A glutamate on a loop just past the end of a helix is the most distinctive residue of this site on an IS110 family transposase from Sphingomonadales. The binder is an antibody Fv.

Target: MREQLVRAHAAMKNQLRGLLKLFGLRLGSATTSAKRAERLQVLLAQRPELEAPLAPLVAALSALEAQIAAATRELKRRTAADPVCARLMTVPGVGPVNAMTFKASVEDPSRFARGADVGAFAGLVPRRHQSGERDTKGRISKAGDRMLRRSLYEAANSLLARVKRDCALRRWGLELAATKGPKRARVAVARKLALLLHTLWRTETDFRWA

Starting Fv: VH: QVQLQQSGADLVRPGASVKLSCTASGFDFTISFVHWVKQRPEQGLEWIGRIVLVNQETKYAPKFQDKATLTADTSSNTAYLQLSSLTSEDTAVYYCGRWGLNDSWGQGTTLTVSS VL: DIVMTQSQKLMSTSVGDRVSITCKASQIVSNDVAWYQQKPGQSPKPLIYLESSRLTGVPDRFTGSGSGTDFTLTINNVQSDDLADYFCLQLYKFPRTFGAGTKLELK

Predicted structure:
Amino acid sequence: MREQLVRAHAAMKNQLRGLLKLFGLRLGSATTSAKRAERLQVLLAQRPELEAPLAPLVAALSALEAQIAAATRELKRRTAADPVCARLMTVPGVGPVNAMTFKASVEDPSRFARGADVGAFAGLVPRRHQSGERDTKGRISKAGDRMLRRSLYEAANSLLARVKRDCALRRWGLELAATKGPKRARVAVARKLALLLHTLWRTETDFRWA
Amino acid sequence: QVQLQQSGADLVRPGASVKLSCTASGFDFTISFVHWVKQRPEQGLEWIGRIVLVNQETKYAPKFQDKATLTADTSSNTAYLQLSSLTSEDTAVYYCGRWGLNDSWGQGTTLTVSS
Amino acid sequence: DIVMTQSQKLMSTSVGDRVSITCKASQIVSNDVAWYQQKPGQSPKPLIYLESSRLTGVPDRFTGSGSGTDFTLTINNVQSDDLADYFCLQLYKFPRTFGAGTKLELK
Repeated sequence: MREQLVRAHAAMKNQLRGLLKLFGLRLGSATTSAKRAERLQVLLAQRPELEAPLAPLVAALSALEAQIAAATRELKRRTAADPVCARLMTVPGVGPVNAMTFKASVEDPSRFARGADVGAFAGLVPRRHQSGERDTKGRISKAGDRMLRRSLYEAANSLLARVKRDCALRRWGLELAATKGPKRARVAVARKLALLLHTLWRTETDFRWA
Repeated sequence: QVQLQQSGADLVRPGASVKLSCTASGFDFTISFVHWVKQRPEQGLEWIGRIVLVNQETKYAPKFQDKATLTADTSSNTAYLQLSSLTSEDTAVYYCGRWGLNDSWGQGTTLTVSS
Repeated sequence: DIVMTQSQKLMSTSVGDRVSITCKASQIVSNDVAWYQQKPGQSPKPLIYLESSRLTGVPDRFTGSGSGTDFTLTINNVQSDDLADYFCLQLYKFPRTFGAGTKLELK
């Protein structure tokens, strides 16, 4: 559900920017809902005739933002109370969305004999000519596969770009980015994250910083 | 520093029940898994089960499913192992522990079941 | 249940030697094996998790290796302080199961 709300929000933000552009106006670098609201107030004070045509889109955007915030708070509460998700979140770069997506997509760690099979299931390996996907009884929907892949990729990006504390996985990924480029490094790190998360879940062990 | 402090040695009669405790100090691990292990000299180490303190979710080894009951008190960071219908085969040292790369074990509790 | 077999129940060695303690699983357990040291009168002390990951404070003369069903704890340059029982543990399936242990003693 939250994923659908986030997509709708992004689409409505793009519609708002497009509509403002037709009238020669820009939101600028408004990155938060508070900053966007402030910028819109300024623009509408100068062009008050635009209030009526924009009001339905602004109201829909505000309602979506409220629903996304509520869903995010609920997700944080659920993942903090979920021992599996809490353990997965000990891994740097893995937040509540990543942990819950991984748990929901994998469902049961015994579905995969090895953590590397989770990466293949998510489509993160460069080439698979030995096994392809799981056997017929273990296949997931195309939508679940895409969500898992995106989530692992985002966790890898967060580990490489936003995490400040050093660890062996981060060092390895940064070195790979320097030699093979950031895109290949993110895929490689995402693959290692899939293996790591599956192992921590199955063994009920914690992530080691170092 | 994380420490797991276990209750002291206990001497009980066959047929009774006993409740052993394991208290964490030094950090809040209400979402941590607390494992229980039985050790007898001839039988080695046997995994009894584990509990998560926050929601009291449990898993048991089949051998202990009708012998052991794991509970927890989250307000005191304490896990409990209750053993029922005690026999001489329950005479052992019982350890609690958190497993993982940051694991810690309690000092052990010696239980003696004797007439 | 997965049986973890440590076929060597007792090993005698000398200070400075290299010792290899083996553990065999009754089925594939991936790399999900931990190693523990237990000295007389003490609780088990973890050495290695997930086949080869050494815990903080464990000397680097302790190394783990293996995969699948065959696992080895190697102690290089054995010290007198290494006199203990050593146990493997599989973390692959429930119930968790330990090997029966290998006692290391110095000659």

Every structure and outcome here comes from prediction, not measurement. Binder residues carry HC or LC for heavy or light chain, numbered sequentially along each; residues without a prefix are the target's.

The glutamate, E204, starts in a salt bridge with HC R50, flanked by HC F33 and LC F94. The heavy chain covers a helical patch at P83, A86 and R87, while the light chain runs from T199 to R208 and reaches A113. Each mutant is compared with the parent, the best design so far, and only improvements carry forward.

Computationally, the binder carrying HC F33Y binds better than the parent, and the edit is kept. The CDR-H1 ring still lies against P83, R87 and E204, and LC R96 gains a salt bridge to E204. The added hydroxyl may suit these charged neighbours, though it makes no evident hydrogen bond.

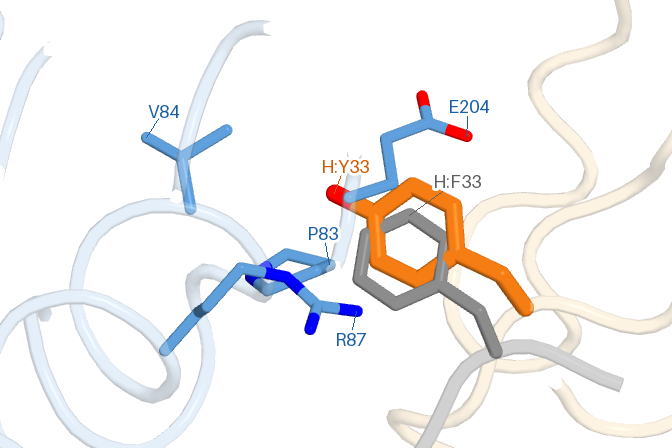
HC F33Y beside P83, R87 and E204, with the old side chain gray, the new one orange and target residues blue. Only one of the repeated predictions is pictured each time, with dashes for its possible hydrogen bonds; a bond that most other predictions lack is treated as absent in the text.

The LC R96E mutant is predicted to fall far short of the parent. The CDR-L3 arginine bonds to the R202 backbone and pairs with E204; with glutamate, no reliable pose emerges. A carboxylate cannot donate that hydrogen bond and probably repels E204.

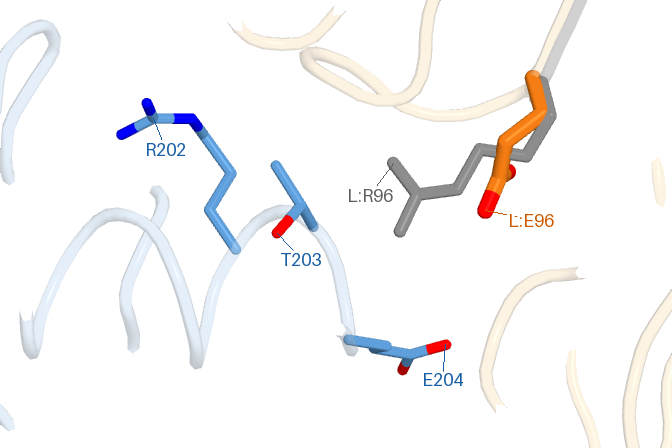
LC R96E near R202, T203 and E204, with the mutant laid onto the parent's pose.

If the binder acquires LC S52R, the complex is expected to be about as stable as before. Neither side chain at this CDR-L2 position makes lasting contact with the target.

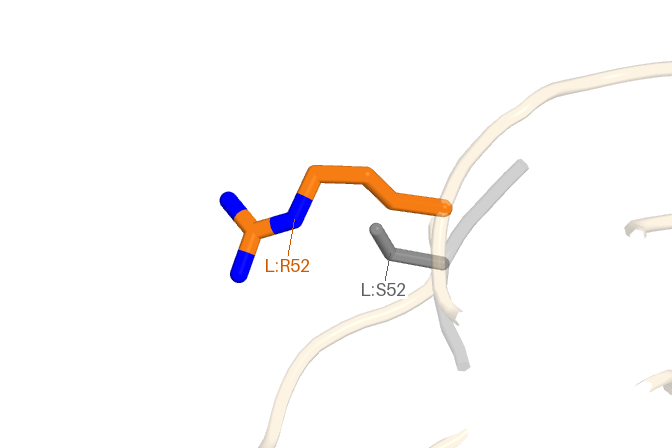
LC S52R, with no target residue close enough to draw.

For LC D32S, the computed verdict is neutral. The CDR-L1 aspartate pairs with R202 and rests on T203, whereas serine only grazes them, so this salt bridge seems dispensable.

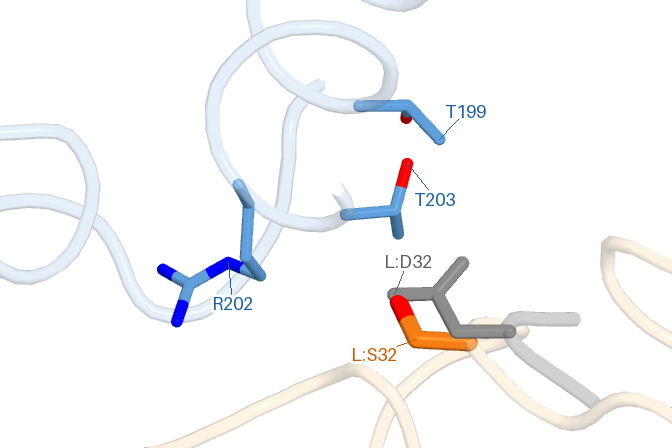
LC D32S beside T199, R202 and T203.

Together, HC I31L and LC S30E strengthen predicted binding, and both are kept. In CDR-H1, isoleucine only skims the helical patch, while leucine settles on A81 and P83, small nonpolar partners for its branched tip. In CDR-L1, serine brushes R202, while the longer glutamate reaches the oppositely charged R114. Either edit could account for the gain.

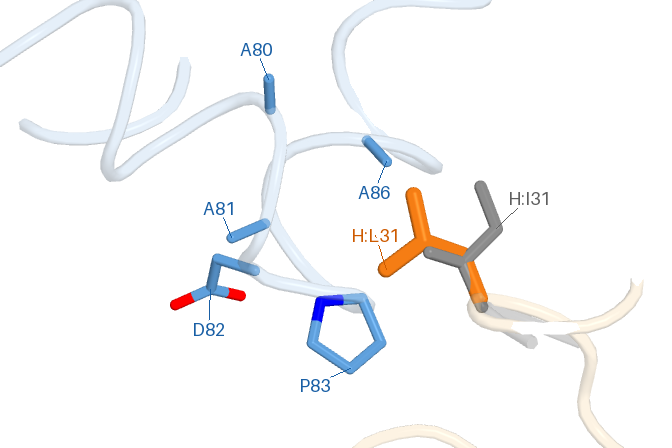
HC I31L beside A80, A81, P83 and A86.

Computationally, the HC W99F mutant binds comparably to the parent. The CDR-H3 tryptophan hardly meets R87 and E204, and phenylalanine just grazes E204, so there is little to lose. Nearby, HC L101 shifts its packing from D206 to R208.

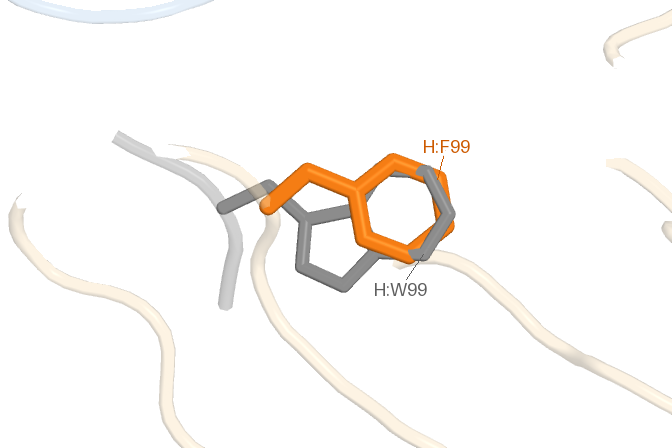
HC W99F, with no target residue near enough to show.

The LC L55Y mutant roughly matches the parent in prediction. Leucine at this CDR-L2 position rests against R208, and tyrosine makes only glancing contact, suggesting that this packing matters little.

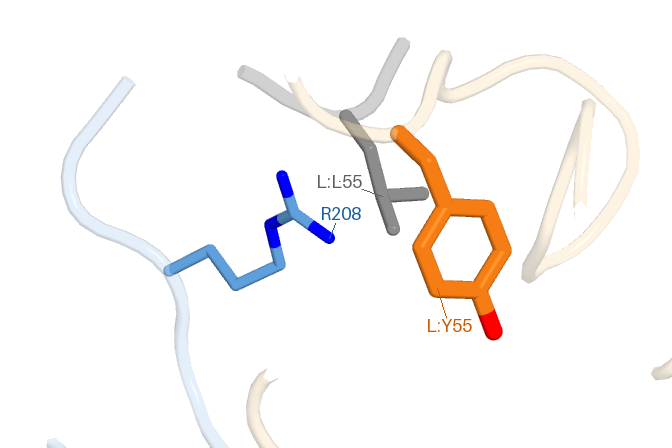
LC L55Y beside R208.

With HC S32Y, HC Q56S, HC L101Y and LC D32T, the complex is expected to be more stable, and this mutant becomes the parent. HC Y32 lies against R87, where serine had no lasting contact, and HC Y101 trades leucine's packing and backbone bond at D206 for packing on R208. Aromatic rings suit arginine's flat guanidinium and aliphatic stem. LC T32 gives up the R202 salt bridge but stays on T203, and HC position 56, in CDR-H2, remains off the target. Elsewhere, the HC L31 backbone bonds to R87, LC E30 bonds to the G115 backbone, and LC L50 leaves T203. The tyrosines are plausible contributors, but no edit is isolated.

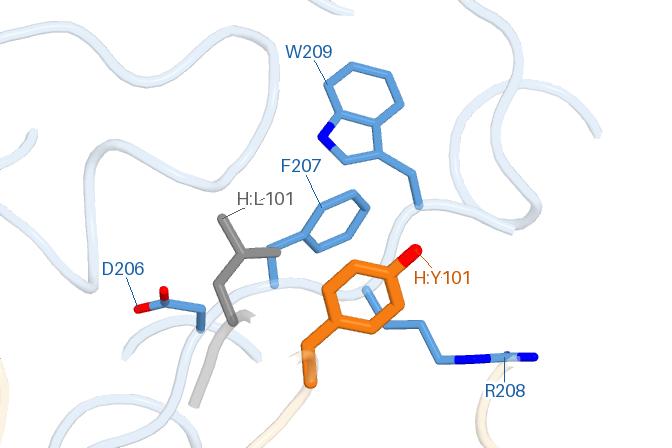
HC L101Y beside D206, F207, R208 and W209, with the old binder laid onto the new pose.

For HC G100K, the computed verdict is a loss. The CDR-H3 glycine only brushes T205, while lysine forms a salt bridge with D206; HC Y33 also bonds to R87, and LC E30 pairs with R202. However, HC L31 loses A81 and its bond to R87, and HC Y32 comes off R87. The new polar contacts apparently do not repay the loosening of CDR-H1.

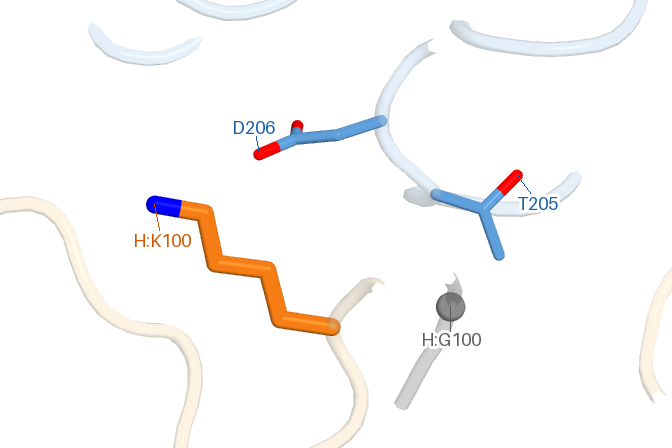
HC G100K beside T205 and D206.

Combining HC H35Y with LC L91N, LC Y92D and LC K93D makes predicted binding far weaker. No dependable pose remains. In the parent's CDR-L3, LC L91 covers T203, and LC Y92 lies on R202 with hydrogen bonds to A113 and R202; LC K93 has no settled contact, and HC H35 only skims E204. Stripping that packing and adding acids near E204 could both hurt.

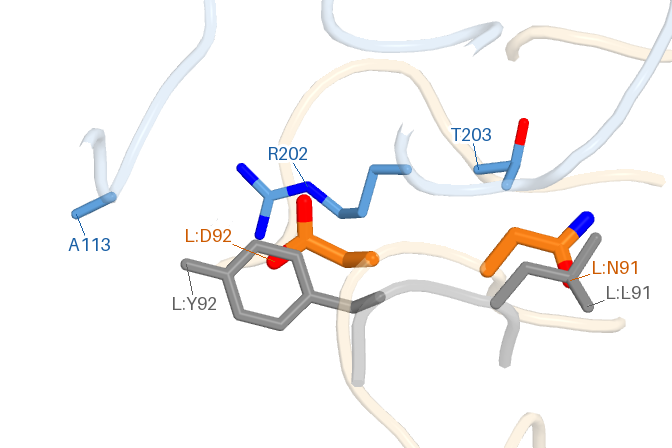
LC L91N and LC Y92D near A113, R202 and T203.

Computationally, the binder carrying HC R50L binds far worse than the parent. Leucine cannot replace the CDR-H2 arginine's salt bridge to E204, and the Fv finds no convincing pose. As a lone edit, it argues strongly that E204 needs this positive partner.

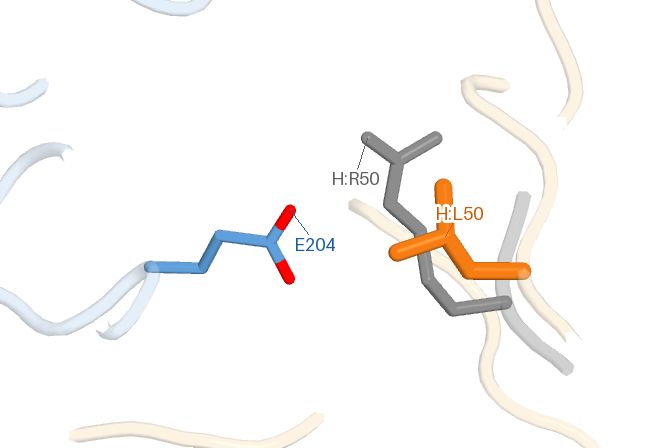
HC R50L beside E204.

The mutant with HC D28P and LC S53N is predicted to underperform the parent. HC position 28 stays clear of the target and LC position 53 only grazes R208, before and after, so their own contacts do not explain it. HC L31 and HC Y32 lose their hold on R87, perhaps because proline reshapes CDR-H1.

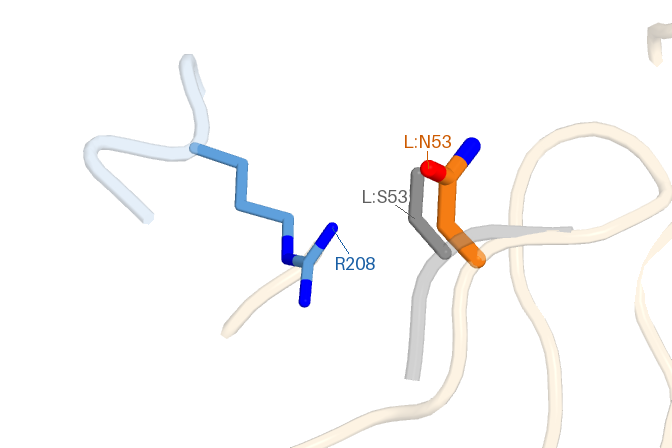
LC S53N beside R208.

If the binder takes on HC L31T, HC Y33R, HC V52I and LC Y49F, the complex is expected to be far less stable. HC T31 loses leucine's contacts with the helical patch. HC R33 pairs with E204 but leaves P83 and brings positive charge close to R87, while the HC Y32 contact with R87 and the LC R96 salt bridge disappear. HC I52 still meets P83, and LC F49, in the framework, stays on T205 without tyrosine's hydrogen bond. Repulsion and lost packing probably both contribute.

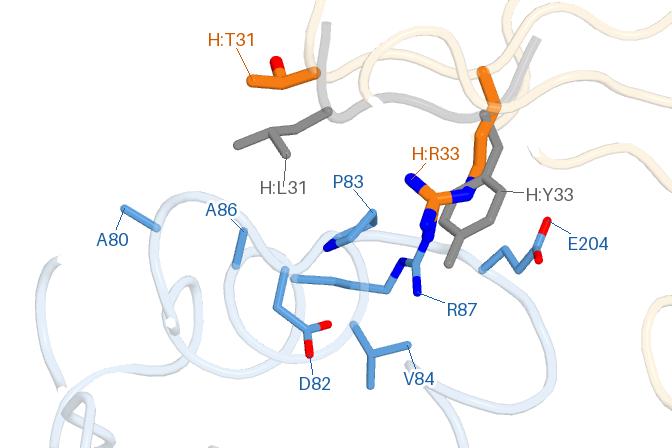
HC Y33R and HC L31T near P83, A86, R87 and E204.

For HC L31Q, HC W99E, LC Y49F and LC Y92F, the computed verdict is a large loss. HC Q31 exchanges nonpolar packing for a bond to the A80 backbone, and HC E99 puts an acid at the margin of E204 and D206. LC F49 moves from T205 to R208, and LC F92 stays on R202 but loses both hydrogen bonds. HC Y32 leaves R87, LC E30 loses G115, and LC R96 shifts its backbone bond from R202 to T203. A new HC K59 salt bridge to E204 does not compensate, and no single edit can be blamed.

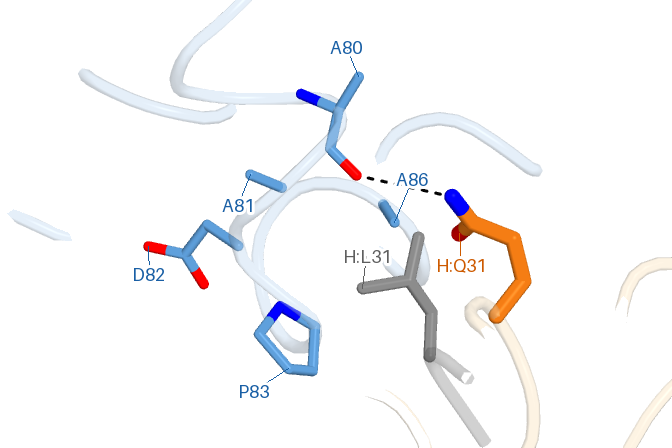
HC L31Q beside A80, A81, P83 and A86.

LC E30L weakens predicted binding. Leucine still lies against R114 but cannot bond to the G115 backbone, which suggests that glutamate earns its place through its carboxylate as well as its reach.

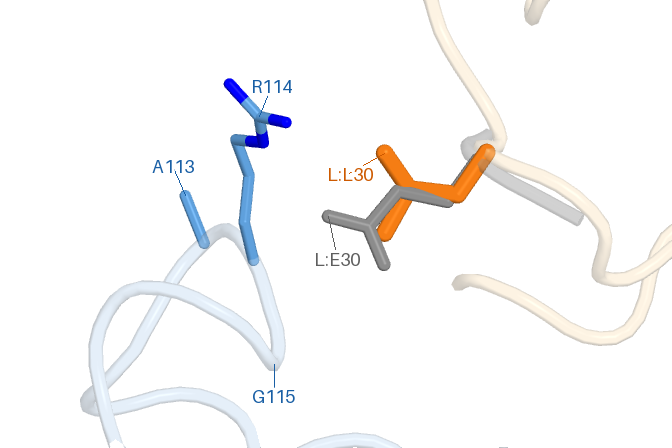
LC E30L beside A113, R114 and G115.

Computationally, the binder carrying HC V34I, HC Y101R, LC E30S and LC N31K fares far worse than the parent. It has no trustworthy pose. Arginine replaces the ring on R208, and serine removes the carboxylate by R114 and G115. With lysine added next door, where asparagine only brushed T199, the binder turns more positive against an arginine-rich surface, a likely liability. HC V34 had no direct contact to lose.

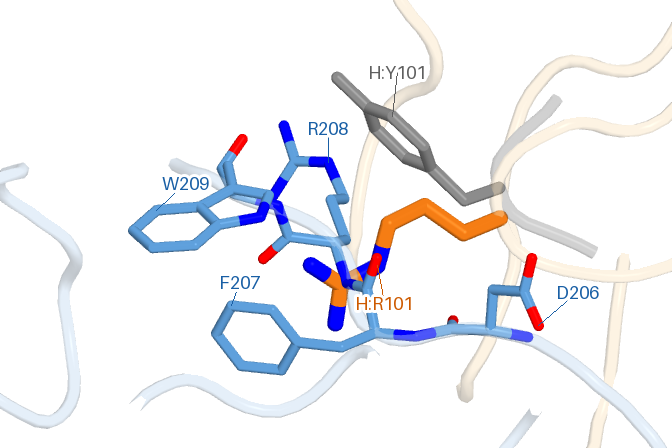
HC Y101R near D206, F207 and R208, with the mutant placed on the parent's pose.

The mutant with LC Y49N and LC R96Q is predicted to trail the parent by a wide margin. Asparagine scarcely reaches T205, and glutamine holds neither R202 nor E204. HC L31 and HC Y32 also lose packing on the helical patch, although LC L50 regains T203. Losing the arginine is a likely cause, given LC R96E, but the tyrosine may matter too.

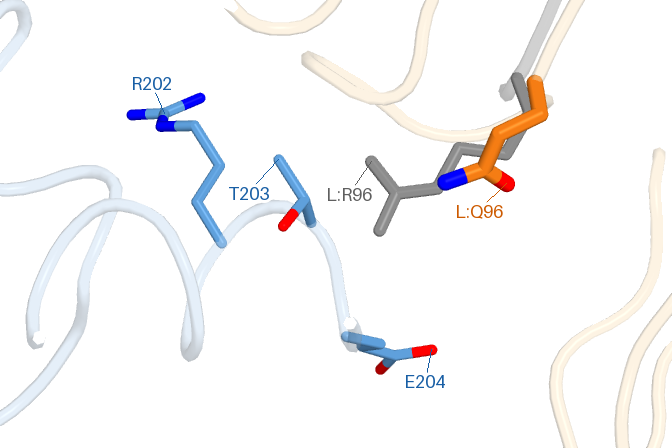
LC R96Q beside R202, T203 and E204.

The best design overall carries HC I31L, HC S32Y, HC F33Y, HC Q56S, HC L101Y, LC S30E and LC D32T. It is predicted to bind far better than the starting Fv, with moderate confidence in the modelled interface.

Final Fv: VH: QVQLQQSGADLVRPGASVKLSCTASGFDFTLYYVHWVKQRPEQGLEWIGRIVLVNSETKYAPKFQDKATLTADTSSNTAYLQLSSLTSEDTAVYYCGRWGYNDSWGQGTTLTVSS VL: DIVMTQSQKLMSTSVGDRVSITCKASQIVENTVAWYQQKPGQSPKPLIYLESSRLTGVPDRFTGSGSGTDFTLTINNVQSDDLADYFCLQLYKFPRTFGAGTKLELK

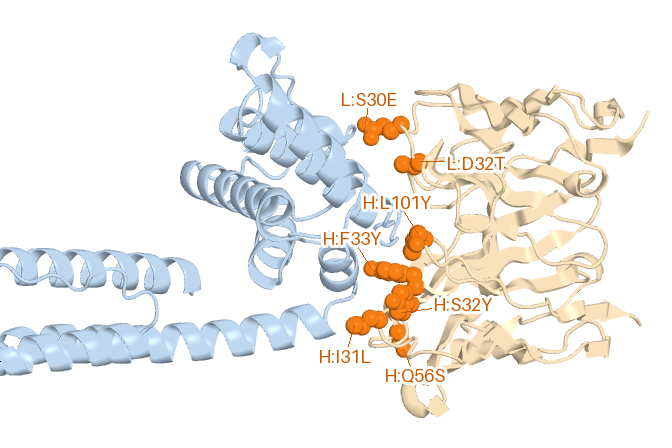
The final complex, with the target pale blue, the binder pale orange and side chains that differ from the start as orange spheres.

Above all, the predictions favor arginines at HC 50 and LC 96 around E204. On the helical patch they favor tyrosine at HC 33 and, on evidence from combined edits, leucine at HC 31 and tyrosine at HC 32. At LC 30 they prefer glutamate, reaching R114 and G115. Tyrosines at HC 101, LC 49 and LC 92 meet R208, T205 and R202, and leucine at LC 91 covers T203, though none is tested alone. LC 32, LC 52, LC 55 and HC 99 tolerate the single edits tried. The predictions disfavor taking positive partners from E204, placing acids beside it, crowding the target's arginines with positive charge, and adding a salt bridge at the expense of CDR-H1's hold on the helix.